Nanobody variants against AlkB homolog 7

The target is AlkB homolog 7: MGWEWLLRARGSSGGRVSWGWGQGAIHGFRETEIAQWSEESREILQRVRDEAFPPGMSQLSLVHVLDLDKSGYIKPHIDSVKFCGCTIAGLSLLSSSVMRLVSEQNPEDWMDLLLPRRSLYILRGPARYEFTHEILKDEESFFDGQKIPRERRISVICRNLPILPAPT

The starting nanobody, numbered sequentially along its chain: QVQLQESGGGLVQAGGSLRLSCAASGSISSLKYVGWYRQAPGKEREQVAGIFLDGNTAYADSVKGRFTISRDNDTVYLQMNSLKPEDTAVYYCAAVESLFSSPTDEFDYWGQGTQVTVSS

The two are predicted to dock like this:
């Protein structure tokens, strides 16, 4: 499965993928949010959604696409609770990377996940709400003592609706 | 730059109806989420309803079954039926251009607010 099929998707904004740069938690990247996908992309995304979301769960059709260059990384963060529900499902493409999860309450409580090329990860429960997650920069990118070189990474992230509107 | 303008507020008796509108100075289709918030005097601002670009909606429990959020190309609406005195508040619309880029839950744009007063 080549990543180019993802880039043929068209957004609702008129048929071009619009990319943003230089956001707070994410460095060395482009990103976009796409609702309209080619038929081939929709089939792959549907397999992701079937794995991650129980039947009947209301899902966002907007899909987050991140294109992280080899110098890029993602700082520790927790995804929006206002716009995103209890389940985050990410398809990690092109290269291997290391995701680190760290408990906000007990920073000594942490773990690293190897994300091979074409892997699916799903964040729920404490991993979704109580642990920050990050993509390690190249200098820190090791798993079980082995170097996992950072290369270009594309991630495709599906989310469900928040269960209740978040209070502010 | 987008500016949001609310309209349709006013005074209504309990059990009555009002329809609020949120118009954008730019294209509302560029906005991935539009929400209605309200704030009564001395209370914290609370989310009432929201609509995503794909048409999915969310409602606070206190308004489910009474309020309906909808949109057309230019405007987001809040139809408020069976109004109660506790619905009295200033109602604001708020919007974001991107759902996933911000590490915070901040909105890019807020309207000025429209007063809704429900008399008993």

Every structure here is computed, and every binding outcome is inferred from those models rather than measured.

If Y59T were made in the binder, would binding suffer? No, predicted binding would improve, and the replacement is kept. This CDR2 position only grazes target L164, as either tyrosine or threonine, so the contacts do not explain the gain.

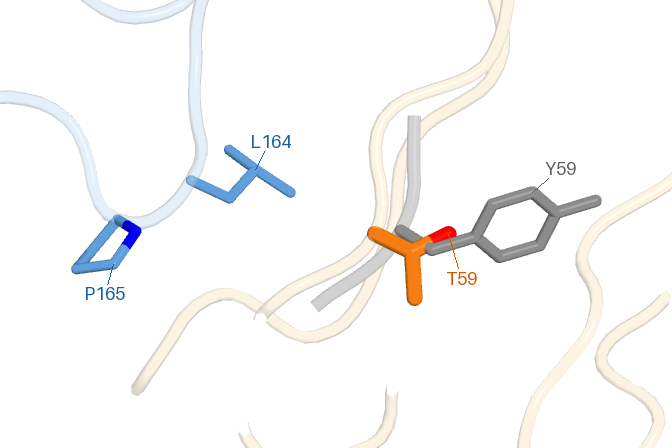
Y59T beside target L164 and P165, with the old side chain gray, the new one orange and target residues blue. Dashes in these pictures mark polar contacts in a single prediction; some don't hold up in repeat predictions, and the text doesn't count them.

Should L99Y/F100Y go into the affinity-maturation round? No; it is predicted to undermine binding severely. In CDR3, L99 rests on target L62 and F83, while F100 sits among target E33, L60, H64, C84 and R159. With two tyrosines the binder shifts: Y99 moves to target C84 and R159, and Y100 reaches toward target I26, H77 and D79. New hydrogen bonds form, but the loop's bonds to target E31 and E33 are lost, suggesting that the pair cannot fit the original arrangement.

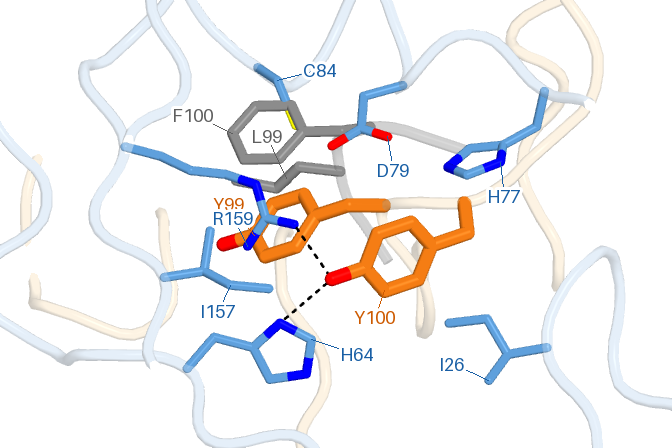
L99Y/F100Y near target I26, H64, H77 and R159, with the old binder overlaid on the new pose.

Is binding better after N56F/L99Y/F100L, or not? Not in the prediction, where it is far worse. The variant has no reliable placement, so only the old contacts offer clues. Phenylalanine cannot make the side-chain hydrogen bond from N56 in CDR2 to the backbone of target Q59, and leucine removes the aromatic ring from well-packed binder position 100. Any of the three replacements could contribute.

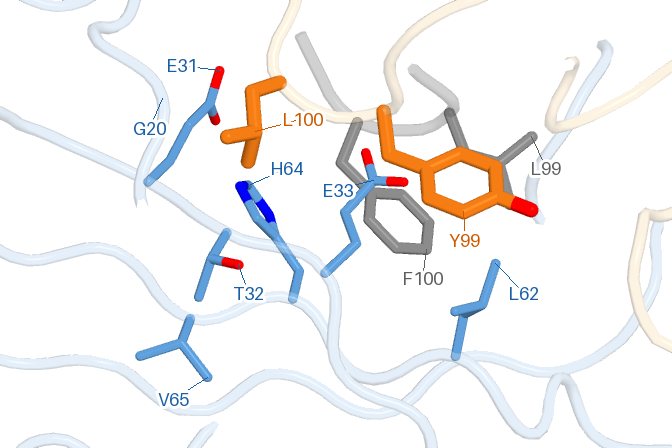
L99Y and F100L overlaid on the earlier pose, near target E33, L62 and H64.

Does K32N/Y33F/D105L strengthen binding to the target? No, modelled binding gets weaker. In CDR1, the salt bridge from K32 to target E33 becomes a hydrogen bond, and the ring at position 33 leaves target F83 for P165. In CDR3, L105 keeps a backbone bond to target K82 but loses the aspartate's hydrogen bonds to target S80 and V81. New framework contacts with target P165 and P167 apparently do not compensate.

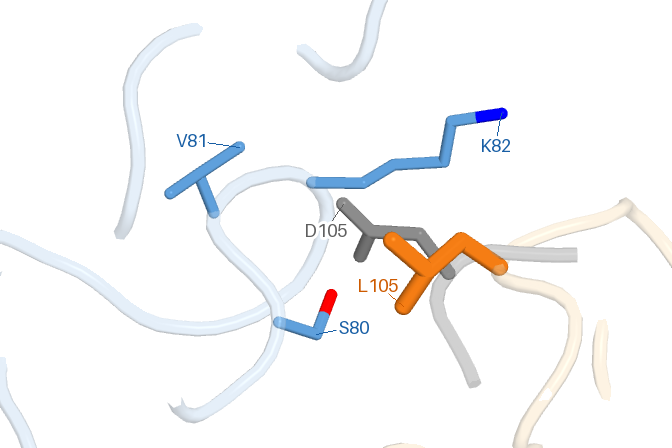
D105L beside target S80, V81 and K82.

If Y33R/F52D/D105R were made, would binding suffer? Yes, predicted binding would suffer greatly, with no dependable model of the complex. Binder Y33 and F52 both lean on target F83, and F52, in CDR2, also covers target L60, L161 and P162. Charged groups probably suit this greasy surface poorly, and R105 would bring a positive charge close to target K82.

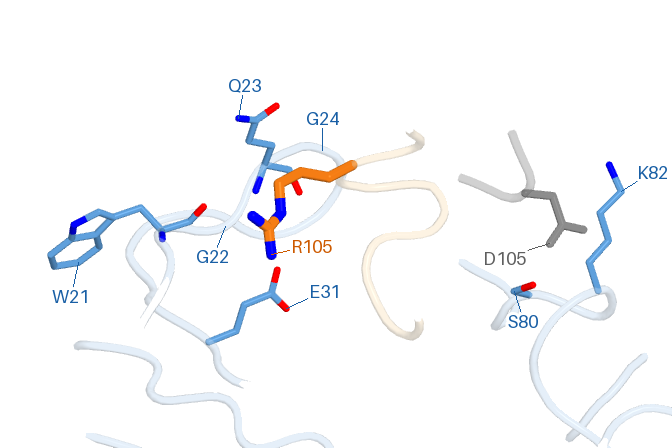
D105R overlaid on the earlier pose, near target E31, S80 and K82.

Should F52L/P103L be carried forward? No; it is expected to weaken binding. L52 only brushes target L60 and L161, the binder shifts, and its D54 loses a hydrogen bond to the backbone of target S61. In CDR3, L103 keeps the proline's contact with target H77 and adds A25. Leucine may be too small to stand in for the ring, though this variant does not separate the two replacements.

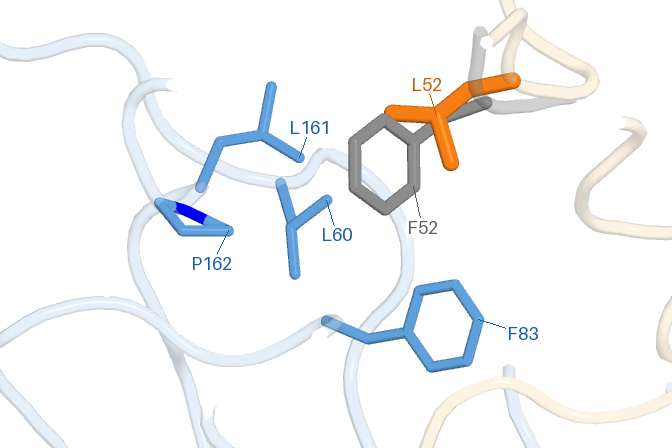
F52L among target L60, F83, L161 and P162.

Is binding better after K32R/V96K/S98H, or not? Not better; the prediction is essentially unchanged, and the variant is set aside. R32 preserves the salt bridge to target E33. K96 in CDR3 lies against target F83 as valine does, plausibly through its hydrocarbon stem. H98 gives up the serine's hydrogen bond to target E33, while binder S102 gains one to the backbone of target Q23.

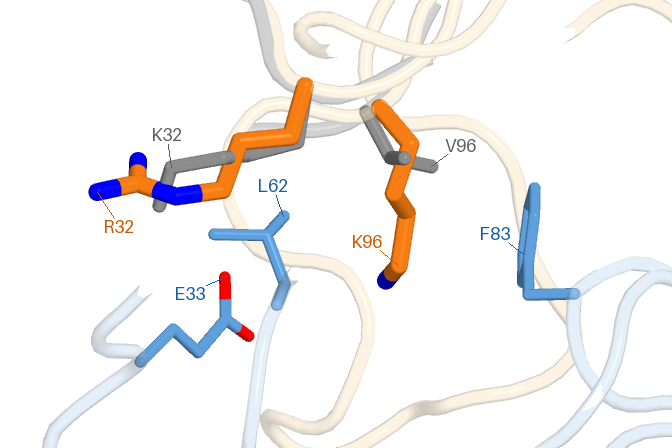
K32R and V96K with target E33, L62 and F83.

Does T59I strengthen binding? No, computed binding stays about the same, so T59 remains. Isoleucine skims target L164 just as threonine does, which suggests that the threonine's hydroxyl matters little.

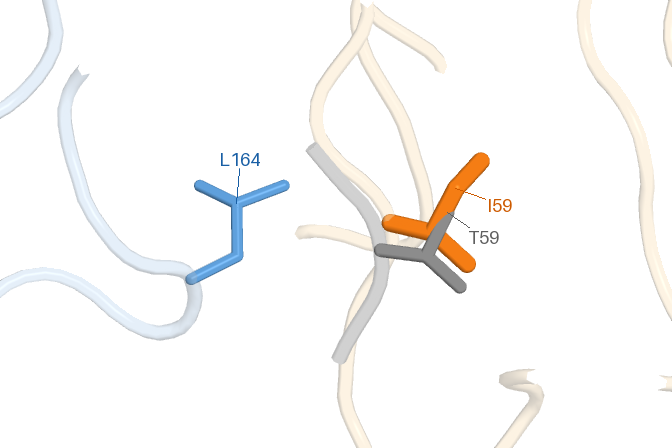
T59I beside target L164.

If F52L/S102T were made, would binding suffer? Yes, it is predicted to suffer badly, and the binder cannot be placed with confidence. S102 in CDR3 has no lasting target contact, whereas F52 spans a hydrophobic patch. Both variants carrying F52L fare poorly, which casts suspicion on losing the ring, but T102 might also disturb its loop.

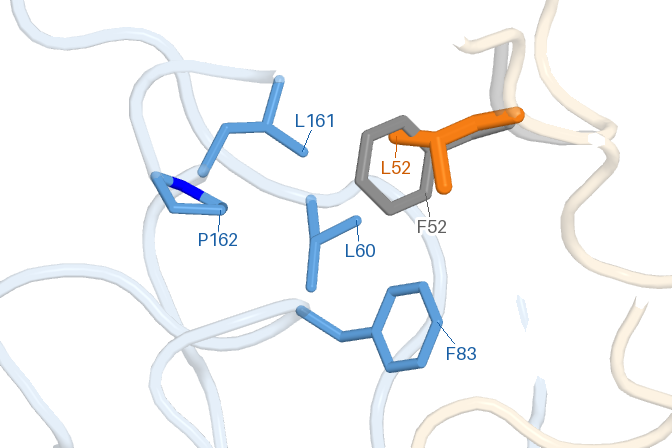
F52L with target L60, F83, L161 and P162.

Should S98R/L99E/F107L go into the affinity-maturation round? No; the model points to much weaker binding and leaves the pose uncertain. Before the change, S98 hydrogen-bonds to target E33, L99 touches target L62 and F83, and F107 lies on target K82 and F83. A carboxylate at 99 and a smaller side chain at 107 could both erode CDR3's packing around target F83.

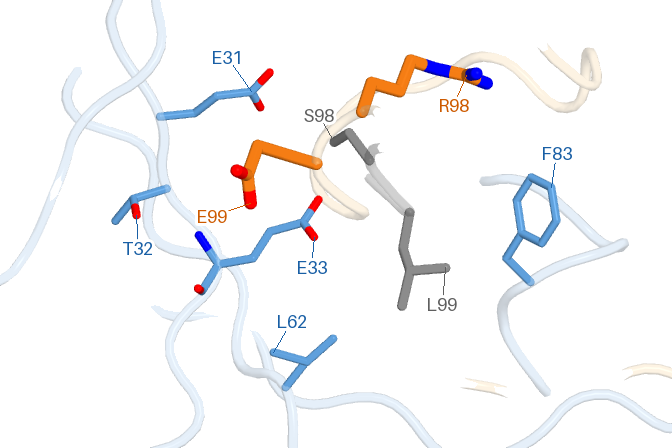
S98R and L99E overlaid on the earlier pose, near target E31, E33, L62 and F83.

Is binding better after F52H/T59W/V96M, or not? It is predicted to be far worse, with no trustworthy pose to inspect. Histidine offers a smaller, more polar ring to the hydrophobic patch under binder F52. The other replacements add bulk near target L164 and F83, so crowding is also possible.

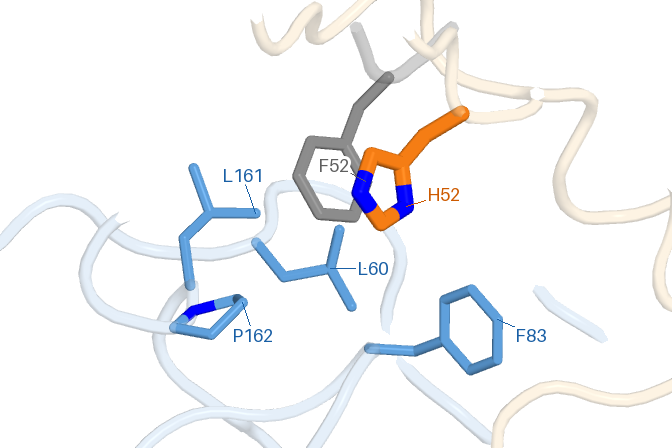
F52H among target L60, F83, L161 and P162.

Does N56D/F100Y strengthen binding? Yes, it greatly strengthens predicted binding, and this becomes the best design so far. D56 exchanges the asparagine's bond to target Q59 for hydrogen bonds to the backbone and side chain of target S61, taking over from binder D54, which now rests on target L62. Y100 stays against target H64 and R159 and adds packing on target F83 and a hydrogen bond to its backbone. Both replacements may help. The contrast with L99Y/F100Y suggests that the tyrosine's effect depends on the residues accompanying it.

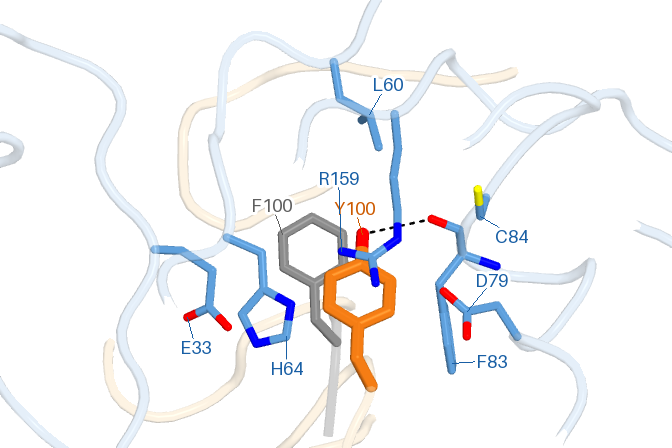
F100Y among target E33, H64, F83, C84 and R159.

If P103F were made, would binding suffer? No, it would hold steady in the model, and proline is retained. P103 touches target G24, while phenylalanine reaches target A25, I26, I74 and H77. Binder D105, however, loses its salt bridge and backbone hydrogen bond to target K82, perhaps cancelling the value of the extra packing.

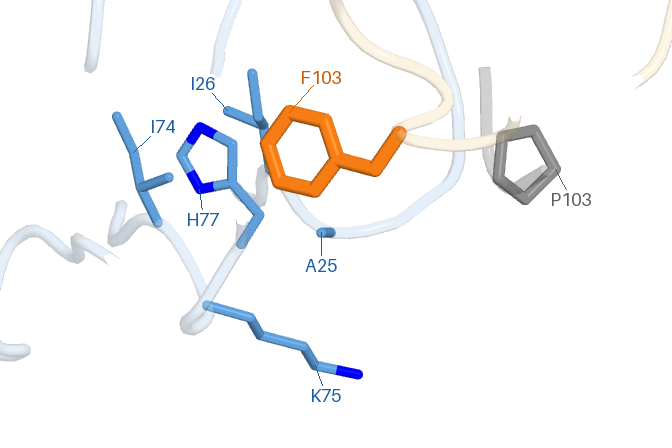
P103F near target A25, I26, I74 and H77, with the old binder overlaid on the new pose.

Should Y100F/P103F be carried forward? No; it lowers predicted binding. F103 touches target A25 and H77, while F100, lacking the hydroxyl, loses the bond to the backbone of target F83. Binder S98 also loses its bond to target E31. Because P103F alone changes little, the drop points to Y100F: in this setting, tyrosine is favored over phenylalanine.

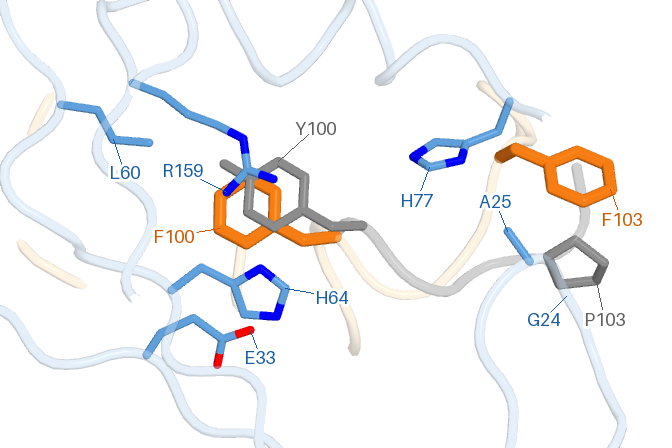
Y100F/P103F with target A25, E33, H64, H77 and R159.

Is binding better after A58V/S98R/Y100W, or not? Better, yes, by the prediction, and all three enter the best design so far. In CDR2, V58 extends the alanine's contact with target L164 to L161 and P162. W100 gives up the tyrosine's hydrogen bond but keeps target H64, F83 and R159 and adds E33, L60 and C84. R98 loses the serine's bond to target E31 and makes only glancing contacts. Broader packing plausibly outweighs the lost bonds, though no single replacement can take the credit.

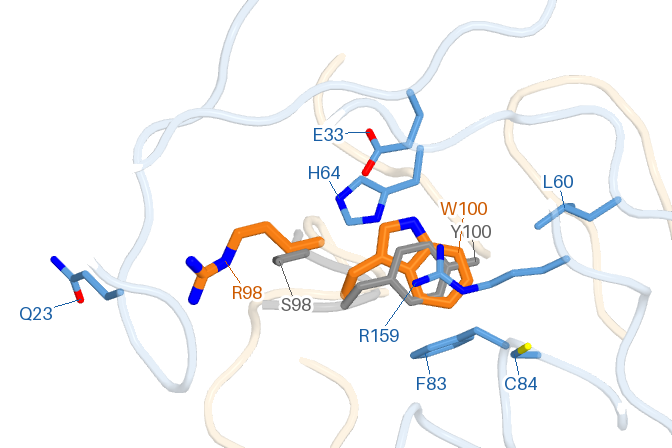
S98R and Y100W with target E33, L60, H64, F83 and R159.

Does D54A strengthen binding? No, modelled binding stays about level, and D54 is kept. Both side chains touch target L62. With binder D56 now holding target S61, the carboxylate at 54 appears dispensable.

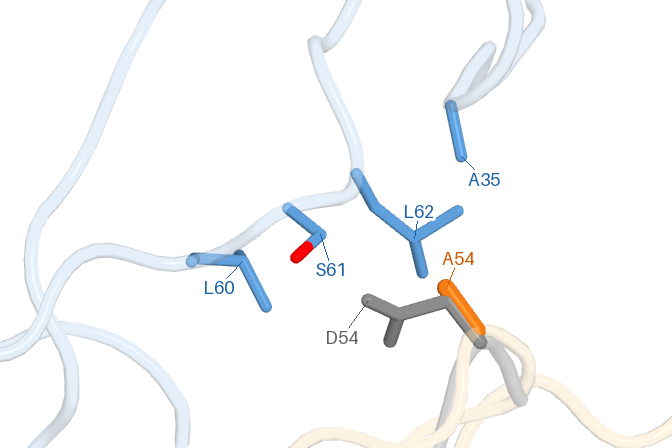
D54A near target L60, S61 and L62.

The best design overall carries N56D/A58V/Y59T/S98R/F100W and is predicted to bind far better than the start, with a confidently modelled interface: QVQLQESGGGLVQAGGSLRLSCAASGSISSLKYVGWYRQAPGKEREQVAGIFLDGDTVTADSVKGRFTISRDNDTVYLQMNSLKPEDTAVYYCAAVERLWSSPTDEFDYWGQGTQVTVSS

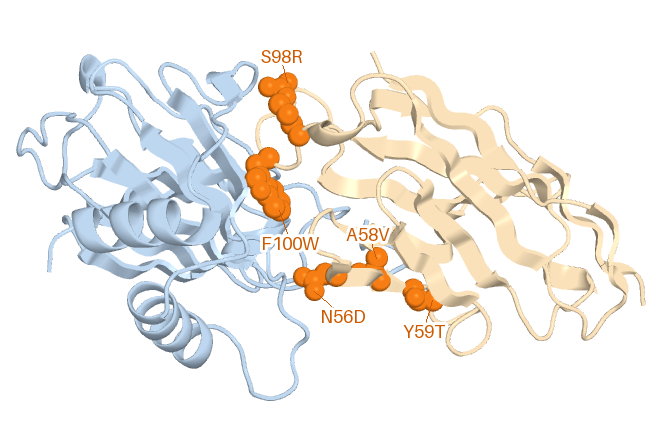
The final complex, with the target pale blue, the binder pale orange and side chains that differ from the start as orange spheres.

What does this target want from a binder? The predictions favor a large aromatic at binder position 100, against target H64, F83 and R159: tyrosine can hydrogen-bond there, and tryptophan covers more surface. They also favor phenylalanine at binder position 52 and, more tentatively, valine at 58, over the hydrophobic stretch around target L161 and P162. Binder Y33, V96, L99 and F107 supply aromatic and aliphatic packing around target F83.

Around this core, the favored polar pairings are a positive residue at binder position 32 for target E33, aspartate at 56 for target S61, serine at 101 for target E31, and aspartate at 105 for target S80 and K82. Binder position 59 does better with threonine or isoleucine than with tyrosine, while 54, 98 and 103 show some tolerance. The predictions argue against a smaller or more polar residue at 52, tyrosine or glutamate at 99, and giving up Y33 or D105, though each of these warnings comes from variants with several replacements.